Biochemist: Which surface of the target, centrosomal protein of 104 kDa, does our minibinder cover? Here are the starting sequences.

Target: GPHMDEHYLDNLCIFCGERSEEFTEEGLDLHYWKHCLMLTRCDHCKQVVEISSLTEHLLTECDKKDGFGKCYRCSEAVFKEELPRHIKHKDCNPAKPEKLANRCPLCHENFSPGEEAWKAHLMGPAGCTMNLRK

Binder: SRQAAHFMSFMGKAKKITLRILNRLIADIEEGTGEAKELAAEYKAIMKEEMAKFLAEMKKIKEEEAAEQQ

Predicted structure:
């Protein structure tokens, strides 16, 4: 049916897909700030960001971005002062090419590409074990 | 599909706008400033414009698909 009208965004969390009568403007703000399983608060600049974009945020947008470098093995953001030690130890789980897999910055696992795979990973009972909002 | 691609493009913009508004609100609350209302009004207007563009583009796509079936 025609669910694509000017009211489509009413009472909807566009990140996790939940609809609820509690999702007034203020209810959604609280949901985004504290509860949405697809969002996290950056430990460094305190901005709420999508978990799927956290690595990009740390490297390119965060107030503290100048202190991060990218590990070529795992593709994750690592403090520059720790990066040589991180690379030397080779303890990190290697990243797969982005076209072939998503990479979770919380649990460091590679998984199926696409947005639905992100939802399954971050919100599902068998997915990410490190999502603090669960 | 063309409809799915346009929907995903719109949703990407909506997500960025939503977080911009939210993060200003959080900063106002935690820092004791009052800038979030003005910023929210600006970004809500942008959101309305993007929704209108999205709906117009979806109407065009549906009309083109209907014409292709004749």
């Amino acid at each position: 049916g025609p669910h694509m009208d000017e009211h489509y965004l009413d009472n909807l969390c566009i990140f996790c897909g939940e609809r609820s009568e509690e999702f007034t403007e203020e209810g959604l703000d609280l949901h985004y700030w504290k509860h949405c399983l697809m969002l996290t608060r950056c430990d460094h600049c305190k901005q709420v960001v999508e978990i799927s974009s956290l690595t990009e945020h740390l490297l390119t947008e965060c107030d503290k971005k100048d202190g991060f470098g990218k590990c070529y093995r795992c593709s994750e953001a690592v403090f520059k002062e720790e990066l040589p030690r991180h690379i030397k130890h080779k303890d990190c789980n290697p990243a797969k090419p982005e076209k072939l897999a998503n990479r979770c910055p919380l649990c460091h696992e590679n998984f199926s590409p696409g947005e639905e795979a992100w939802k399954a990973h971050l919100m599902g009972p068998a997915g990410c074990t490190m999502n603090l909002r669960k | 599909s063309r409809q799915a691609a346009h929907f995903m493009s719109f949703m990407g913009k909506a997500k960025k706008i939503t977080l911009r508004i939210l993060n200003r609100l959080i900063a106002d609350i935690e820092e004791g400033t009052g800038e979030a209302k003005e910023l929210a009004a600006e970004y809500k207007a942008i959101m309305k414009e993007e929704m209108a563009k999205f709906l117009a583009e979806m109407k065009k796509i549906k009309e083109e698909e209907a014409a292709e079936q004749q």

Structural biologist: A hydrophobic stretch bordered by charges. Binder helix 1 runs from the target's M4, Y8 and L9, past loop residues I14 and F15, to helical Y32 and W33 and the strand carrying Q47 to E50. Helix 2 covers the target's N-terminal region and reaches its E25. All structures here are computed, so every effect on binding is a prediction, not a measurement.

Biochemist: Is A14I with T18E harmful or helpful to the complex?

Structural biologist: Neither; it is predicted to be roughly neutral. On helix 1, alanine 14 only grazes the target's I14, while isoleucine rests against it and L9. Glutamate 18 keeps threonine's contacts with target F15 and Y32 but sits near the like-charged D29. A gain and a penalty may cancel.

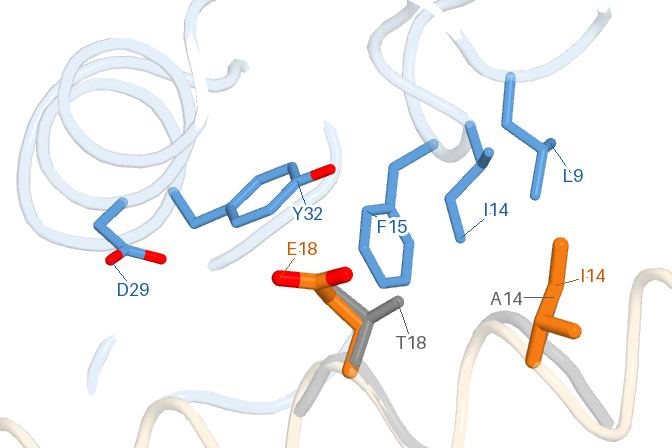
T18E and A14I near target L9, I14, F15, D29 and Y32, with old side chains gray, new ones orange and target residues blue. Here and below, any dashes link polar atoms that lie close in one sampled model; some don't hold up in repeat predictions, and the text doesn't count them.

Biochemist: Is A14V with F54L an improvement on the parent sequence, our best so far?

Structural biologist: No, the prediction is roughly equal. Valine meets the target's I14 more fully. On helix 2, leucine replaces phenylalanine against target M4, which binder M58 now also touches. The extra contact brings no evident benefit.

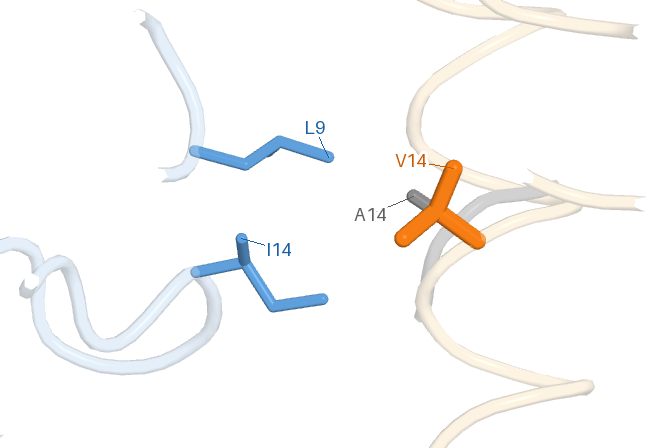
A14V beside target L9 and I14.

Biochemist: Is binding preserved with K16R?

Structural biologist: Yes, essentially preserved in the model. Neither side chain at this helix 1 position holds a steady target contact, and the charge is unchanged.

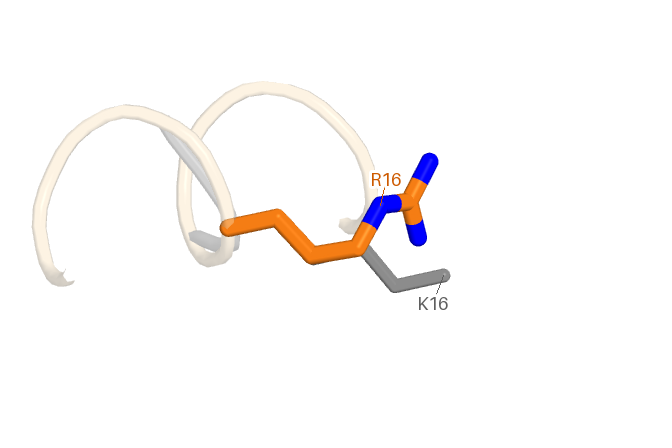
K16R, with no target residue close enough to draw.

Biochemist: Does the variant with I29E, K37A, A40T and K44R outperform the parent sequence?

Structural biologist: Yes, it is predicted to, and it becomes the parent sequence. Glutamate 29 lies against target W33 as isoleucine did, and arginine 44 keeps lysine's salt bridge to target E25. Positions 37 and 40, on helix 2, make no steady contact. Binder F10 gains target M4, but K15 loses its bridge to target E50, and N23 a hydrogen bond to target Q47 and its packing against V48. The contacts don't explain the gain, and no single mutation can take credit.

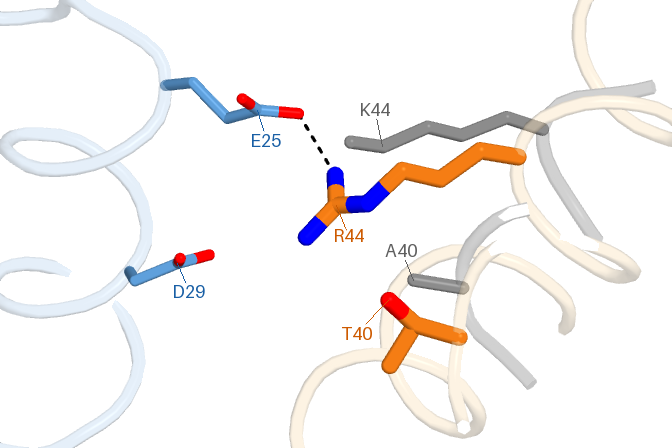
K44R and A40T near target E25 and D29.

Biochemist: Should I expect M8V, L22F, E29F and L55W together to leave binding intact, or change it?

Structural biologist: Expect a change for the worse. Position 8 stays off the target, and the larger rings at 22 and 55 reach only what the leucines already did. Phenylalanine 29 loses target W33, while binder F10 and M51 lose target M4. Added bulk may disturb the fit, though the culprit is unclear.

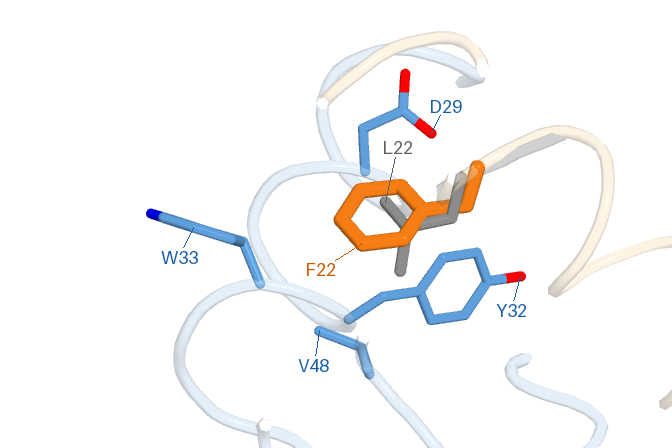
L22F among target D29, Y32, W33 and V48.

Biochemist: Does L19Y with F54Y help or harm?

Structural biologist: It is predicted to harm. Leucine 19 nestles among the target's F15, L39 and V49. Tyrosine gives up L39 and hydrogen-bonds to E50, while binder L22 loses target D29. Tyrosine 54 still touches target M4. New hydrogen bonds may not repay lost hydrophobic fit, but either mutation could be responsible.

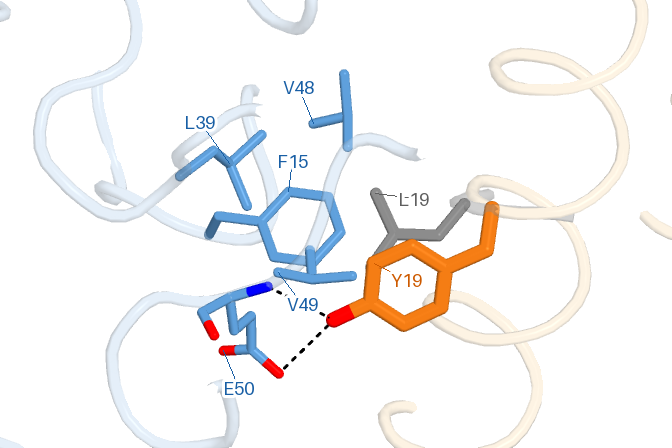
L19Y near target F15, L39, V48, V49 and E50.

Biochemist: Would K16R improve on the current parent sequence?

Structural biologist: No, they are modelled as about equal. Arginine again finds no steady partner, although neighboring K15 regains its bridge to target E50.

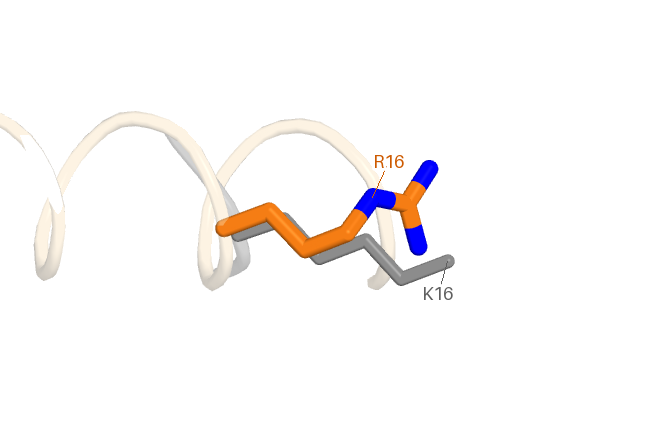
K16R in the updated parent sequence, with no target residue near enough to show.

Biochemist: Does binding survive K53A?

Structural biologist: Yes, it is predicted to be essentially preserved. This helix 2 lysine has no lasting target contact for alanine to lose.

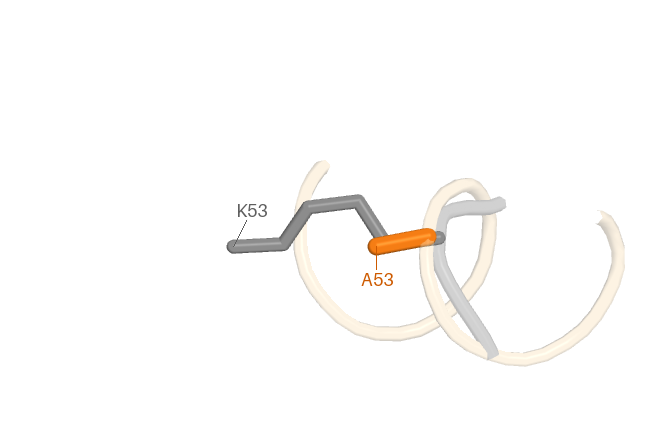
K53A, with no target residue within drawing range.

Biochemist: Does F7I outperform the parent sequence?

Structural biologist: No, they perform alike in the prediction. Early in helix 1, phenylalanine touches the target's M4 and Y8, whereas isoleucine touches P2 and M4. Binder M51 and L55 lose target M4, and L22 loses target W33, apparently at little cost.

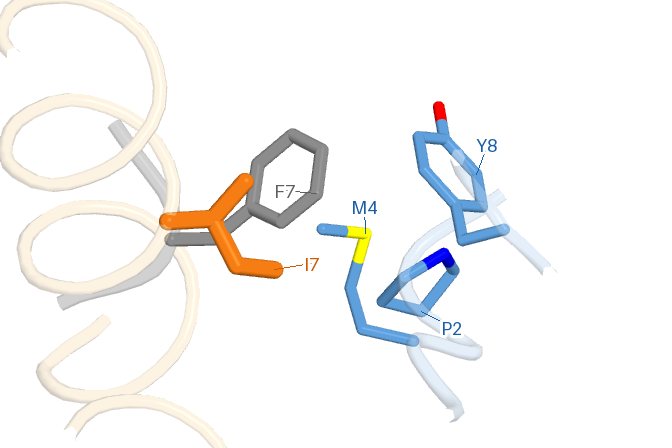
F7I beside target P2, M4 and Y8.

Biochemist: Should L22V leave binding intact, or change it?

Structural biologist: It should change it for the better, by prediction, so we carry it forward. Midway along helix 1, leucine touches the target's D29, Y32, W33 and V48, while valine keeps only Y32. Yet binder K15 recovers its bridge to target E50, N23 its hydrogen bond to target Q47, and L19 shifts from target V49 to V48. The smaller side chain may let the helix settle better.

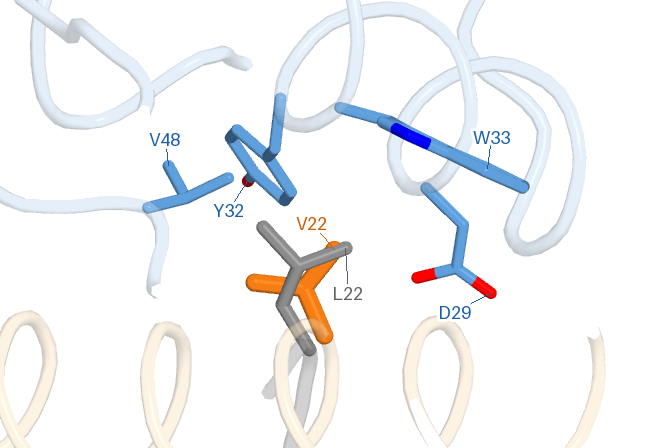
L22V among target D29, Y32, W33 and V48.

Biochemist: Is the combination of E29N, E30R, F54L and L55F helpful or harmful?

Structural biologist: Very harmful, the model predicts. Asparagine 29 loses target W33. Arginine 30 forfeits glutamate's salt bridge to target R41 and merely brushes K46, another positive residue. Leucine 54 keeps target M4, but phenylalanine 55 retains only D5 of the target's M4, D5 and E6. Both ends of the interface lose contacts, so the blame may be shared.

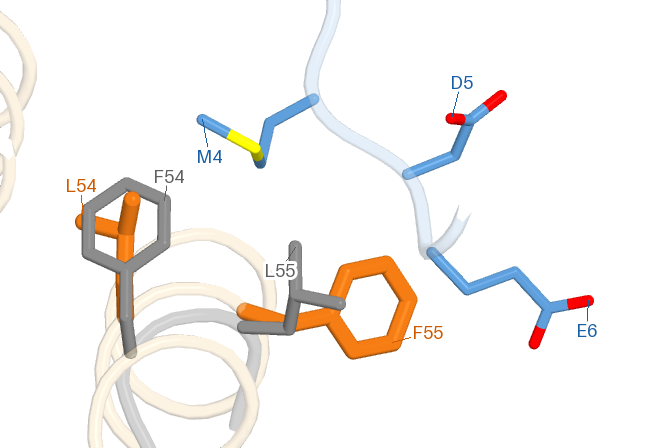
L55F and F54L near target M4, D5 and E6.

Biochemist: Do F7D, A14R, E29L and M51F together improve on the parent sequence?

Structural biologist: No, they are a large predicted step backward, with no reliable placement of the binder. In the parent sequence, these positions meet the target's M4, Y8, L9, I14 and W33. Charges at 7 and 14 plausibly suit that hydrophobic surface poorly, but there are no new contacts to check this against.

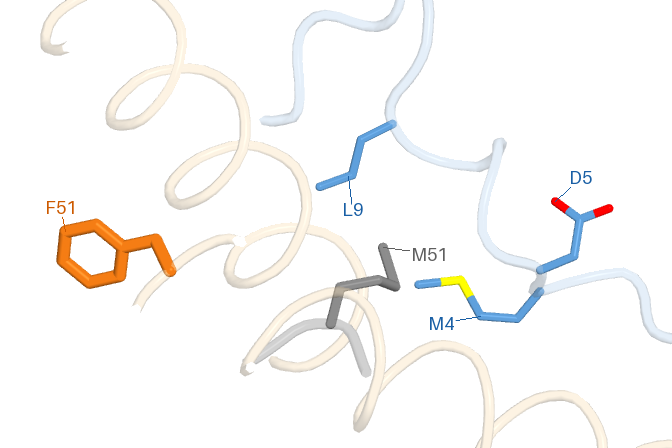
M51F near target M4, D5 and L9, with the variant laid onto the earlier design's pose.

Biochemist: Is binding preserved with I21H and L39I?

Structural biologist: Preserved and improved, as computed, making this the parent sequence. Isoleucine 21 on helix 1 has no steady contact, whereas histidine hydrogen-bonds to target D29. Binder R44 meanwhile loses a salt bridge to that aspartate. Binder position 39 stays off the target. The new bond is a plausible cause, though neither mutation appears alone.

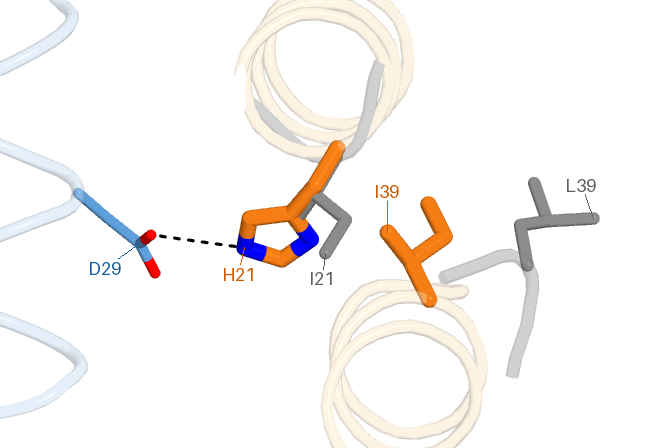
I21H and L39I, shown with target D29.

Biochemist: Does T40S with R44K outperform it?

Structural biologist: No, their predicted binding is alike. Lysine keeps arginine's packing and salt bridge with target E25, suggesting either positive residue serves. Position 40 goes from skimming target E25 to skimming D29, and binder V22 picks up target V48.

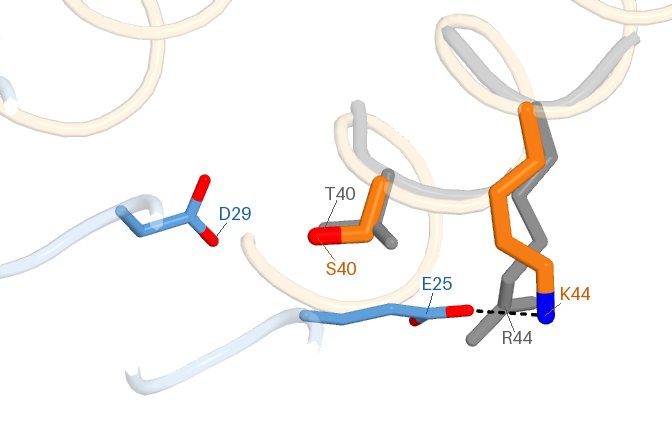
R44K and T40S near target E25 and D29.

Biochemist: Should I expect a change from T18I, I26Y, E29A and E30Q?

Structural biologist: No, expect binding to stay intact. Isoleucine 18 adds target I14 to F15 and Y32, and tyrosine 26 keeps target W33. Alanine 29 loses W33, and glutamine 30 loses the bridge to target R41. Either those contacts are dispensable or gains offset them, including binder M11 reaching target Y8.

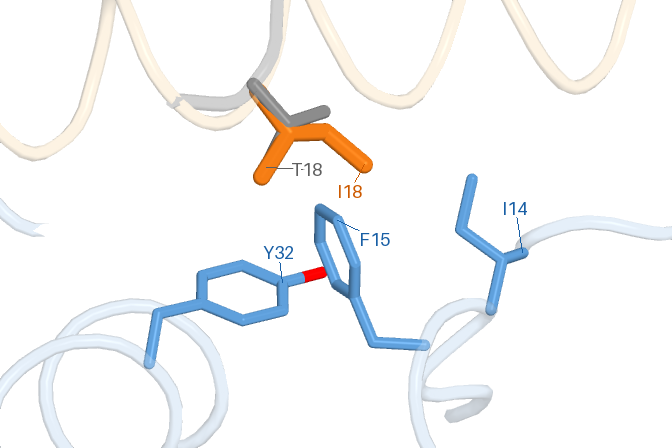
T18I beside target I14, F15 and Y32.

Biochemist: Is K15E harmful or helpful?

Structural biologist: Neither, according to the prediction. Lysine lies across the target's I14 and F15 and forms salt bridges with E50 and E115. Glutamate keeps the packing, loses the bridges and approaches the like-charged E50. Those bridges seem to add little, perhaps because water competes for the charges.

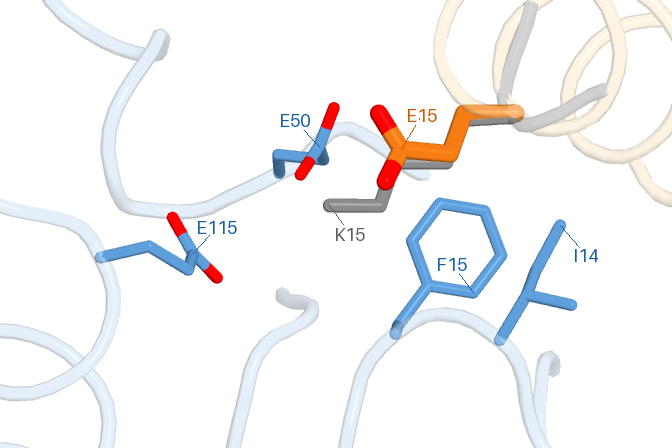
K15E near target I14, F15, E50 and E115.

Biochemist: Is K15I an improvement?

Structural biologist: No, it is computed to be roughly equal. Isoleucine also covers target I14 and F15 without the bridges, while binder L19 loses target L39. Positive, negative and nonpolar residues all share that packing, so it may matter more than charge.

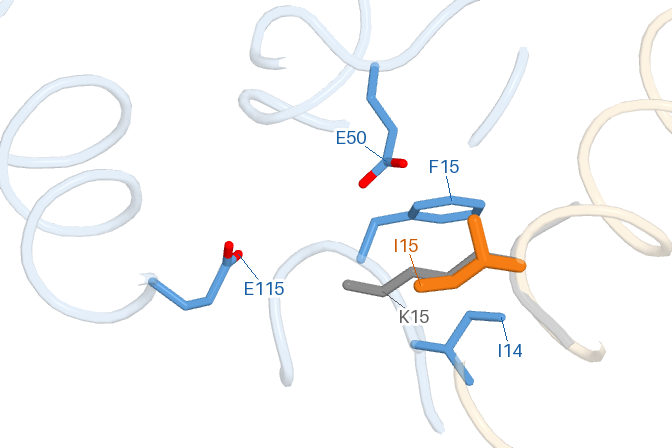
K15I near target I14, F15, E50 and E115.

Biochemist: Is binding retained with G12E, A27K, R44K and K62E?

Structural biologist: Yes, essentially, in the model. Glutamate 12 puts a negative charge near target E50, where glycine made no steady contact. Positions 27 and 62 stay clear of the target, and lysine 44 again pairs with its E25.

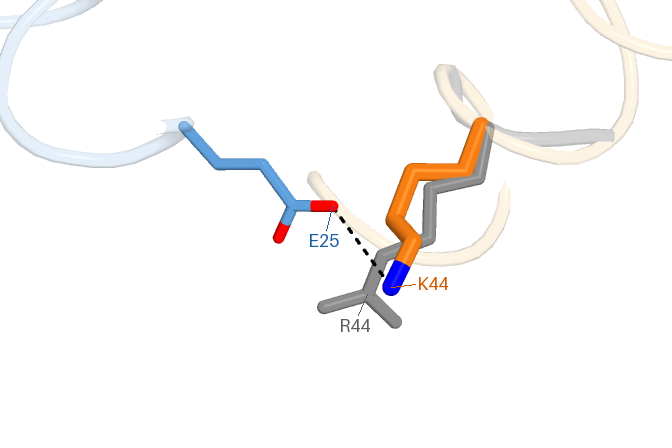
R44K beside target E25.

Biochemist: Does the variant with K15L, T18Y, V22L and I26V outperform the parent sequence?

Structural biologist: No, it is predicted to underperform badly, and no dependable complex emerges. These positions line the face of helix 1 that meets the target's I14, F15, Y32 and W33. Enlarging 18 and 22 together may crowd Y32, consistent with the earlier preference for valine at 22, but that is an inference.

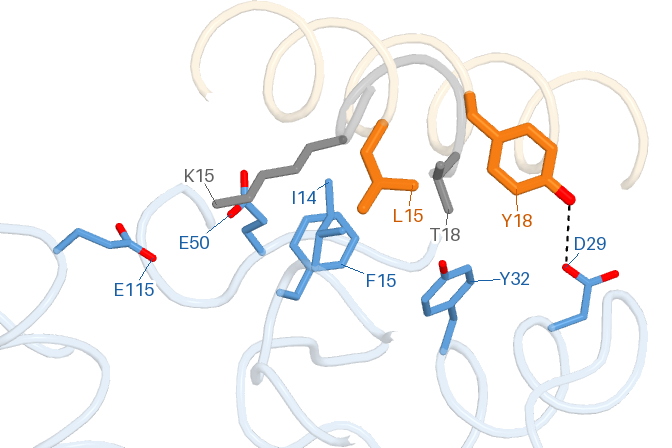
K15L and T18Y near target I14, F15, D29, Y32, E50 and E115.

Biochemist: Which design is best overall?

Structural biologist: The one carrying I21H, L22V, I29E, K37A, L39I, A40T and K44R. It is predicted to bind far better than the start, with a confidently modelled interface.

Final binder: SRQAAHFMSFMGKAKKITLRHVNRLIADEEEGTGEAAEITAEYRAIMKEEMAKFLAEMKKIKEEEAAEQQ

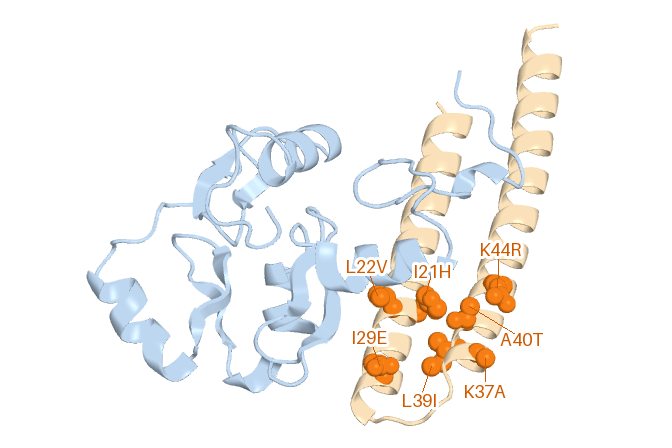
The whole final complex, with the target pale blue, the binder pale orange and side chains that differ from the start as orange spheres.

Biochemist: So what does this target want from a binder?

Structural biologist: The predictions favor hydrophobic cover without excess bulk. Binder F7, F10, M11, M51, F54 and L55 cover the target's N-terminal patch from M4 to I14, with isoleucine tolerated at 7. In the center, the best design has T18 and L19 against target F15, and V22 and I26 against W33. The clearest single preference is valine over leucine at 22.

Around that core, the predictions favor polar partners: H21 for target D29, N23 for target Q47 and the V48 backbone, and arginine or lysine at 44 for target E25. Position 15 accepts varied side chains that still cover target I14 and F15, and the bridge from binder E30 to target R41 can be traded away.

They argue against charges at 7 and 14, arginine at 30, tyrosine at 18 or 19, and aromatic rings at 22 or 55. Each appears only alongside other mutations, so these are cautions rather than rules.